The starting design was a nanobody set against a DUF1902 domain-containing protein from Methylobacteriaceae, lying along one strand of the target and reaching onto a neighbouring helix.

Target sequence: MSHPITVRCGWDQAAGLYVVRDSEVPGLVGEAPTMQDLMCRLPGLIRDRLGLAPDAAIDVFIERVAR

Starting nanobody: QVQLVESGGGLVQAGDSLRLSCAASGRTDSIFAMAWFRQAPGKEREFVAAILWGVNVRYYADSVRGRFTISKDNAKNTVNLRMNSLKSEDTAIYYCAAYLSSDSTFESLSEGVDYWGQGTQVTVSS

Folding the sequences together gives this model.
Amino acid sequence: MSHPITVRCGWDQAAGLYVVRDSEVPGLVGEAPTMQDLMCRLPGLIRDRLGLAPDAAIDVFIERVAR
Amino acid sequence: QVQLVESGGGLVQAGDSLRLSCAASGRTDSIFAMAWFRQAPGKEREFVAAILWGVNVRYYADSVRGRFTISKDNAKNTVNLRMNSLKSEDTAIYYCAAYLSSDSTFESLSEGVDYWGQGTQVTVSS
């Protein structure tokens, strides 16, 4: 069974990084120089915050606020 | 060096289901992620879903939430998109995409794609 999670990401011009703007995971923070890097890091960050196993299946519903 | 061939498109009615497949061949050992994009006439190509290596993480655009499921066939280099509860706004050419690297800067996820398939048409009539 997968864990459905919504994450909103955007570009932070001042930092030069893509960042998590908001999410259903309380206290989730994340940043990366590219969106692909952020998407690689997010599963681990989410699993850590929710206390999930390192290989727990997750489904991320991603929304870009800087559209 | 990587070839992507989509299949499974067609003409269906609203509410129907379809299953798209994308077969990857060639030098596929470097594939980091595979994804589906779609493009309706006069619109930008938009992200639909992606699956990262290890098949335990799947990404979805919010517009397909609860209706589409991406999966990988472990015995093959094939990624599937099961599309349920199809709507007329799902009408588009669906493209398979492969990512070999995460180092691309982007305004859209399409800019980071290393290989595209030729596309398969999905038409949903009301």

All structures and outcomes were computed rather than measured, with effects on binding inferred from the modelled interfaces. Residues are numbered sequentially along each chain, not by an antibody scheme.

Binder Asn56 and Arg58 in CDR2, with framework Tyr60, formed a ladder of backbone hydrogen bonds to target Ile58, Val60 and Ile62. Binder Arg58 also made a salt bridge with target Asp59, while framework Arg65 met target Thr6, Glu24 and Phe61. Along the helix, binder Tyr59 and Leu109 rested on target Met39, binder Phe32 on target Cys40, and binder Val57 on target Pro43. Each variant was made from, and compared with, the best design up to that point, called the parent.

## Positions 58 and 106

With lysine in place of Arg58 and tryptophan in place of Phe106, the variant ranked about level with the parent, which was kept. Lys58 preserved the backbone bonds to target Ile58 and Val60 but lost the salt bridge to Asp59. Trp106 only grazed target Tyr18 and Pro33 through Gln36, while binder Leu109 gained contact with target Met35. These changes may have been minor, or may have cancelled.

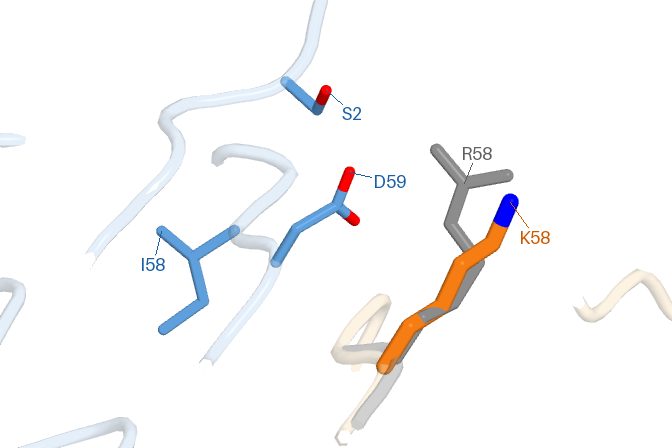
Lysine (orange) in place of Arg58 (gray), with target Ser2, Ile58 and Asp59 in blue. Each close-up shows one of several predicted models, with close polar atoms joined by dashes; only those that persist from model to model count as bonds in the text.

## Positions 59 and 102

Glutamate in place of Tyr59, together with glycine in place of Ser102, came out far behind in the prediction. The variant could not be placed reliably on the target. The tyrosine had hydrogen-bonded to the backbone of target Met39 and covered Met39, Val60 and Ile62, whereas the serine had only brushed the helix. A charge on that hydrophobic patch is the likelier cause, although the edits were not separated.

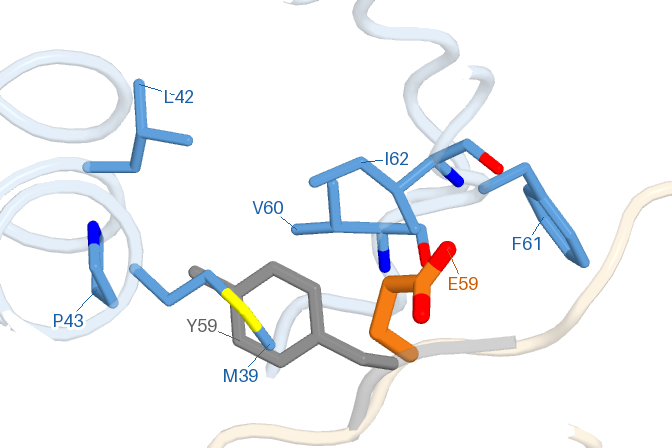
Glutamate in place of Tyr59, laid onto the parent's pose near target Met39, Val60 and Ile62.

## Positions 55 and 103

A variant with glutamate in place of both Val55 and Asp103 was predicted to bind better and became the parent. Neither original residue had a stable target contact. Glu55 now formed a salt bridge with target Arg47, while Glu103 lightly touched target Gln36, against which binder Ser104 also settled. The new charge pair is a plausible source of the gain, but the result belongs to both edits.

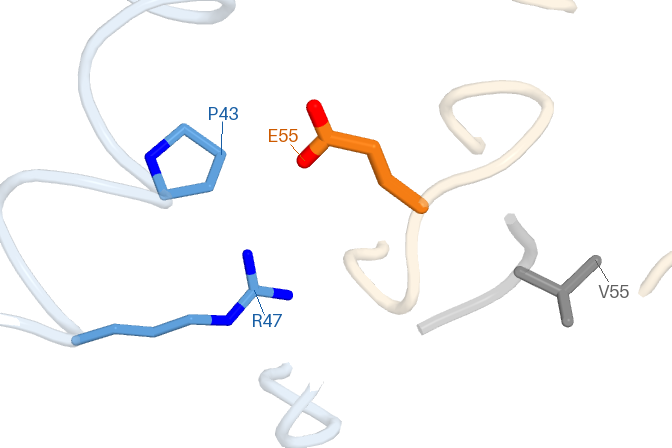
Glutamate in place of Val55 near target Pro43 and Arg47, with the old binder laid onto the new pose.

## Threonine at 109

Threonine in place of Leu109 ranked lower. The leucine had lain against target Met35, Gln36 and Met39, but threonine only skimmed Thr34. Binder Ser101 and Ser104 also lost hold of target Gln36, and new CDR2 contacts with target Arg47 and Leu42 evidently did not compensate. A short, polar side chain probably could not cover the two methionines as leucine had.

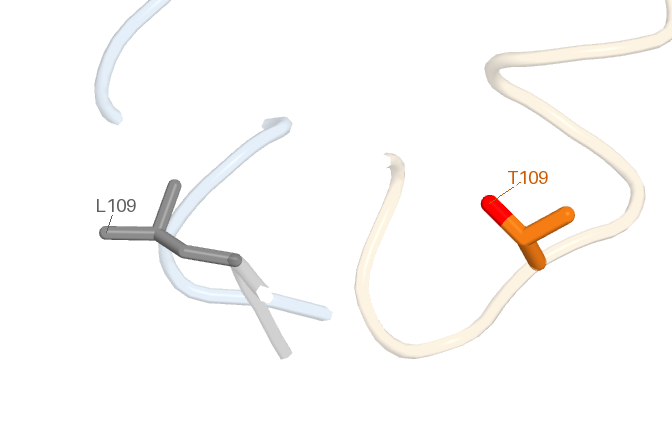
Threonine in place of Leu109, with the old binder laid onto the new pose.

## Proline at 56

The predicted effect of proline in place of Asn56 was positive, and the edit was carried forward. Proline kept the contact with target Ala57 and the backbone bond to Ile58, while giving up hydrogen bonds to target Arg47 and Asp55. Binder Arg65 regained its salt bridge with target Glu24, though some packing along the strand was lost. The contacts do not readily explain the gain. Proline restricts the backbone, and may have held CDR2 in a shape suited to strand pairing.

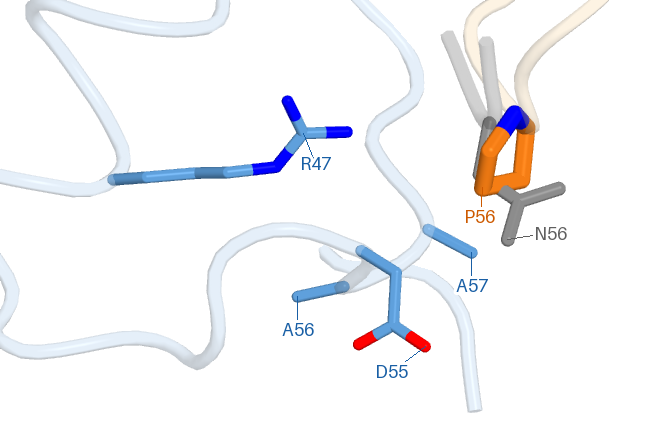
Proline in place of Asn56, beside target Arg47, Asp55 and Ala57.

## Phenylalanine at 56

With phenylalanine in place of Pro56, the nanobody was expected to be a much weaker binder. The contacts with target Ala57 and Ile58 survived, and the new residue also reached target Asp55, but binder Glu55 lost its salt bridge to target Arg47. Extra packing seems to have been a poor exchange for that charge pair and the rigidity of proline.

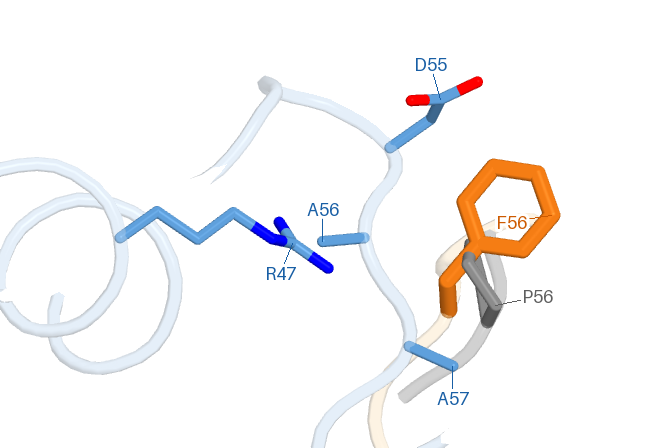
Phenylalanine in place of Pro56, beside target Arg47, Asp55 and Ala57.

## Lysine at 56

Lysine in place of Pro56 ranked far lower. It kept the backbone bond to target Ile58 but left Ala57 for Asp55, without forming a salt bridge there. The bridges from binder Glu55 and Arg65 disappeared, as did the bond from binder Ser101 to target Gln36. Since two very different replacements both disturbed Glu55, proline probably helped position its neighbour.

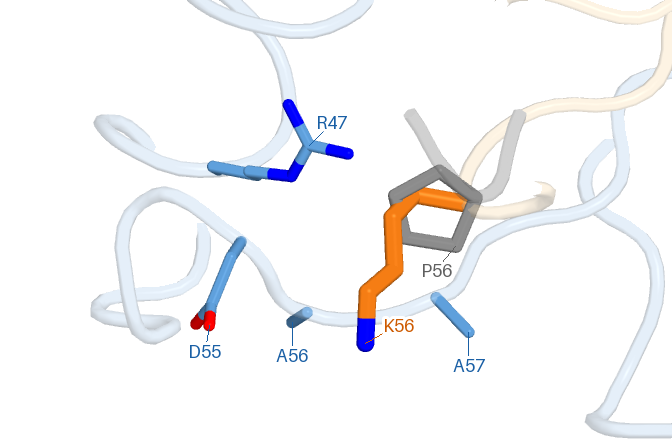
Lysine in place of Pro56, with target Arg47, Asp55, Ala56 and Ala57.

## Asparagine at 107

Asparagine in place of Glu107 came out ahead in the prediction, joining Glu55, Pro56 and Glu103 in the parent. The glutamate's backbone had hydrogen-bonded to target Tyr18, whereas asparagine made only glancing contact with target Tyr18, Pro33 and Met35. No new interaction accounts for the result, though removing an unpaired charge at the edge of the interface may have helped.

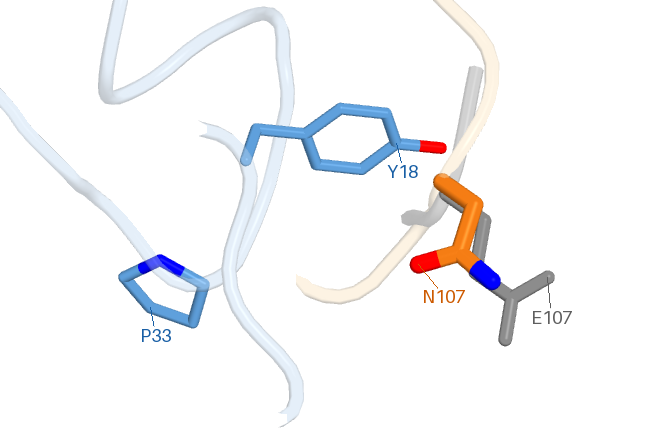
Asparagine in place of Glu107, near target Tyr18 and Pro33.

## Leucine at 102

The variant carrying leucine in place of Ser102 was predicted to bind worse. Both residues rested against target Cys40, but the hydrogen bond from the backbone at 102 to target Gln36 was lost. The bulkier side chain may have nudged the loop out of bonding position while finding no new partner itself.

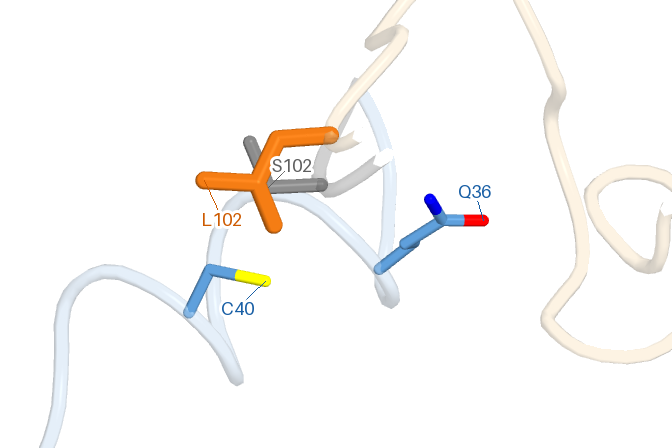
Leucine in place of Ser102, with target Gln36 and Cys40.

## Positions 58 and 104

Threonine in place of Arg58 and phenylalanine in place of Ser104 had a strongly negative predicted effect. No dependable model of the complex emerged. In the parent, the arginine had packed against target Asp59 and paired with its charge, while the serine sat against target Gln36. Losing that salt bridge had been tolerated in the Lys58 variant, so the short, branched threonine or the bulk of phenylalanine may have mattered more.

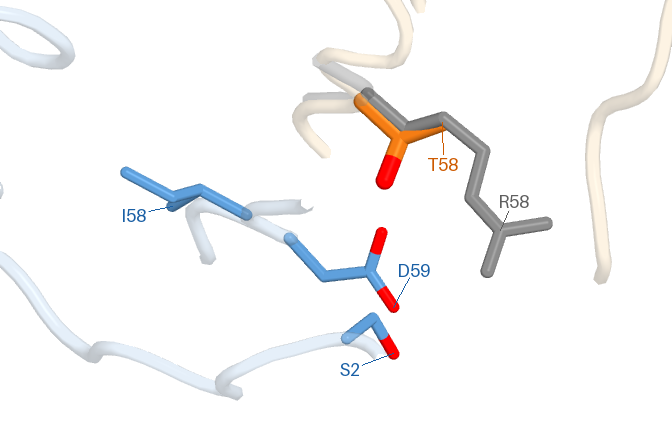
Threonine in place of Arg58, laid onto the parent's pose near target Ser2, Ile58 and Asp59.

## Phenylalanine at 99

With phenylalanine in place of Tyr99, the design ranked lower. The ring still met target Gln36, but binder Leu109 lost contact with target Met35. Because the edit removed only a hydroxyl group, that group may have helped arrange CDR3, although it made no evident hydrogen bond to the target.

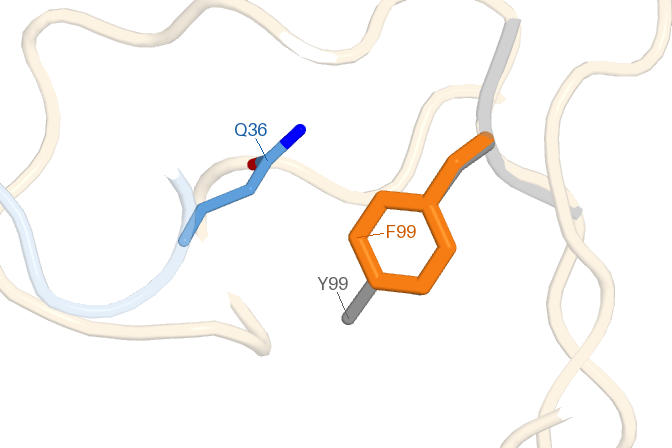
Phenylalanine in place of Tyr99, beside target Gln36.

## Positions 99 and 102

Combining phenylalanine in place of Tyr99 with leucine in place of Ser102 left the variant far behind in the prediction. Phe99 stayed on target Gln36 and Leu102 on target Cys40, but Gln36 lost both its bond to the backbone at 102 and its contact with binder Ser104. Each edit had been unfavourable alone, and their costs appeared to accumulate around the same glutamine.

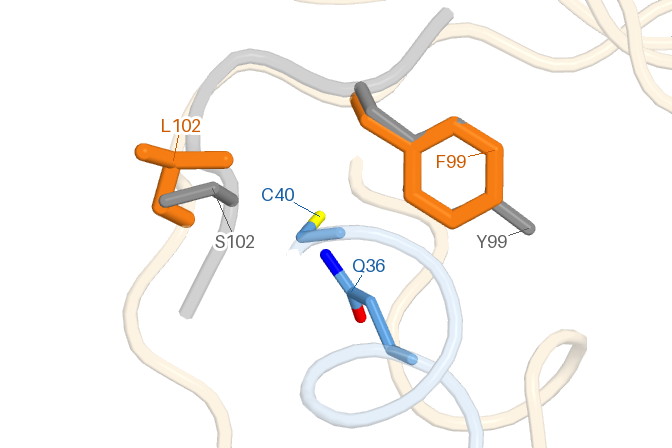
Leucine in place of Ser102 and phenylalanine in place of Tyr99, with target Gln36 and Cys40.

## Positions 104 and 106

Glycine in place of both Ser104 and Phe106 left predicted binding essentially unchanged, and the parent was retained. Position 104 traded its packing against target Gln36 for a backbone hydrogen bond to target Asp37. Position 106 scarcely met target Thr34 with or without its ring, which suggests that the aromatic side chain contributed little.

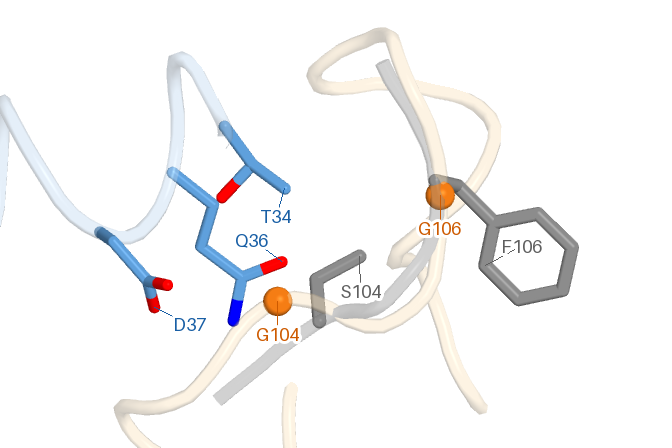
Glycine in place of Ser104 and Phe106, near target Thr34, Gln36 and Asp37.

## Phenylalanine at 57

Phenylalanine in place of Val57 was expected to give a far weaker binder. Valine had rested on target Pro43, and the ring additionally reached target Leu42, Ile46, Ile58 and Val60. However, binder Ser101 and Ser104 came away from target Gln36, and binder Ser102 from target Cys40. The ring may have wedged between helix and strand, gaining hydrophobic contact locally at the expense of the fit of CDR3.

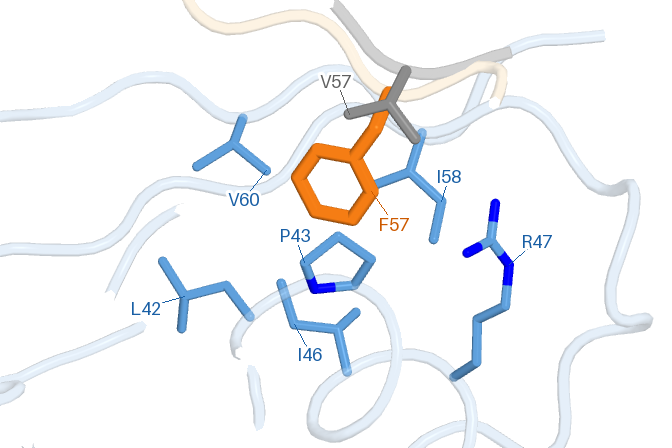
Phenylalanine in place of Val57, among target Leu42, Pro43, Ile46, Ile58 and Val60.

## Histidine at 99

For histidine in place of Tyr99, the predicted effect was negative. Histidine remained against target Gln36, but the nanobody shifted, and its serines at 101, 102 and 104 lost contacts with target Gln36 or Cys40. Like the phenylalanine result, this suggests that tyrosine supported the surrounding loop in a way the other rings did not.

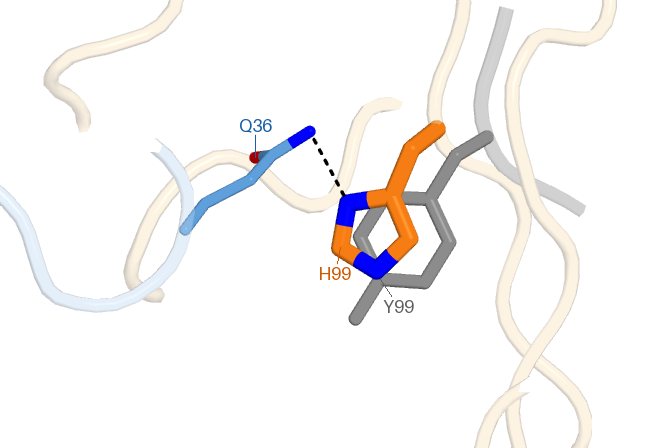
Histidine in place of Tyr99, beside target Gln36.

## Tryptophan at 55

The nanobody with tryptophan in place of Glu55 was predicted to bind far worse. Its position on the target was uncertain, so no new contacts could be assigned. Tryptophan cannot make the glutamate's salt bridge to target Arg47. Yet the original valine had docked without that bridge, so the size of the indole probably added to the cost.

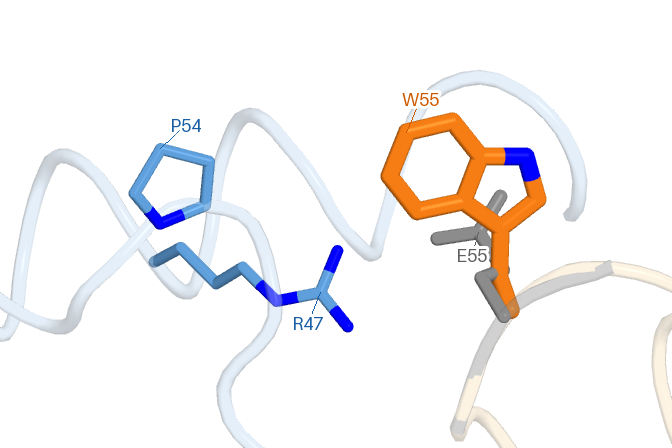
Tryptophan in place of Glu55, with target Arg47 and Pro54.

## Positions 102 and 105

Leucine in place of Ser102, paired with aspartate in place of Thr105, ranked lower. Leucine lay against target Gln36 and Cys40 but again lacked the backbone hydrogen bond, and binder Ser101 and Ser104 lost their contacts with Gln36. Asp105, like the threonine, only brushed target Thr34. The outcome resembled that of Leu102 alone, implying little effect from the aspartate.

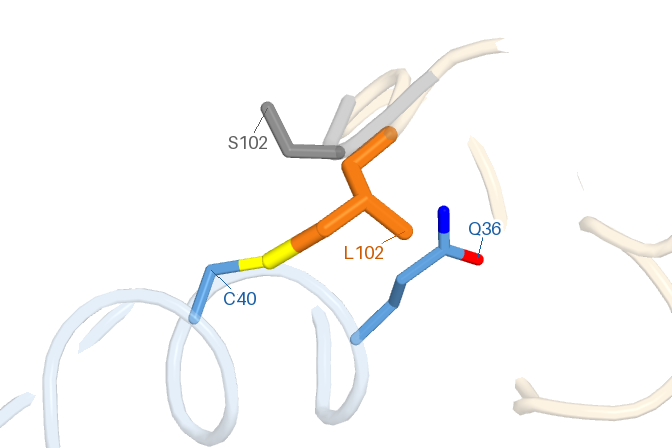
Leucine in place of Ser102, next to target Gln36 and Cys40.

## Positions 59 and 105

With lysine in place of Tyr59 and serine in place of Thr105, the variant came out far behind in the prediction. It found no convincing placement. The tyrosine had covered target Met39 and Val60 and bonded to the Met39 backbone, whereas Thr105 had been peripheral. Both charges had now fared badly at 59, which points to a need for the aromatic ring, although each came with a second edit.

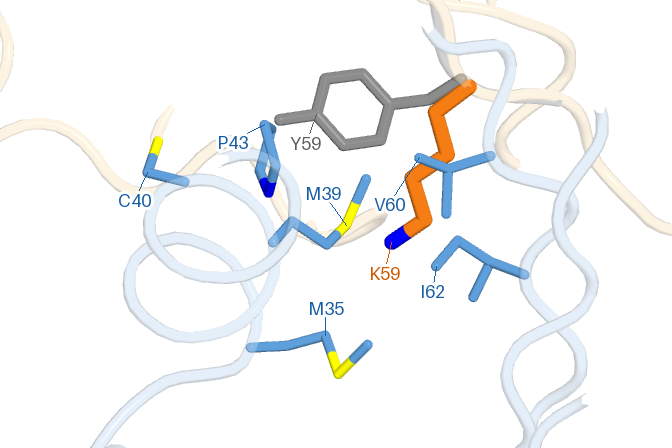
Lysine in place of Tyr59, laid onto the parent's pose near target Met39, Val60 and Ile62.

## The final design and the target's preferences

The best design carried glutamate in place of Val55 and Asp103, proline in place of Asn56, and asparagine in place of Glu107. It ranked far higher than the starting nanobody, and its interface was predicted with confidence.

Final sequence: QVQLVESGGGLVQAGDSLRLSCAASGRTDSIFAMAWFRQAPGKEREFVAAILWGEPVRYYADSVRGRFTISKDNAKNTVNLRMNSLKSEDTAIYYCAAYLSSESTFNSLSEGVDYWGQGTQVTVSS

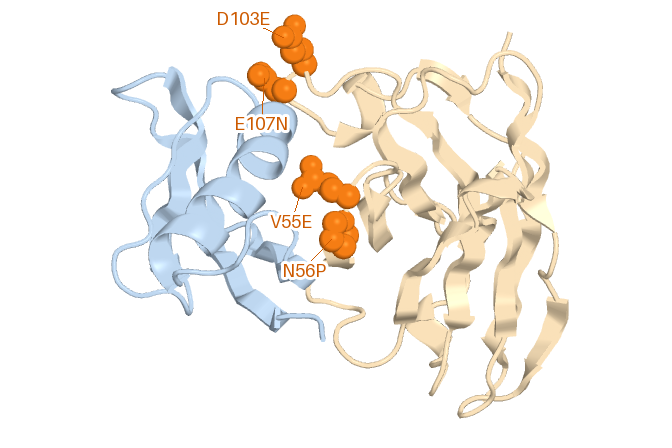
The final complex, with the target pale blue, the binder pale orange and the side chains that differ from the start as orange spheres.

The predictions favour a binder that pairs its backbone with the target strand from Ile58 to Ile62 while covering the adjacent helix. In CDR2, they favour glutamate at 55 facing target Arg47, a rigid proline at 56 and a compact valine at 57. A long, basic residue suits 58, and tyrosine at 59 spans target Met39 and Val60. Framework Tyr60 and Arg65 extend this surface, but were never varied.

In CDR3, the preference is for tyrosine at 99 and small residues, notably Ser102, around target Gln36, with hydrophobic Leu109 over target Met35 and Met39. Neutral asparagine is preferred to glutamate at 107, while 105 and 106 appear permissive. The predictions argue against charge at 59, a short polar residue at 109, and bulky side chains at 55 to 57 or 102, even where these add contacts of their own.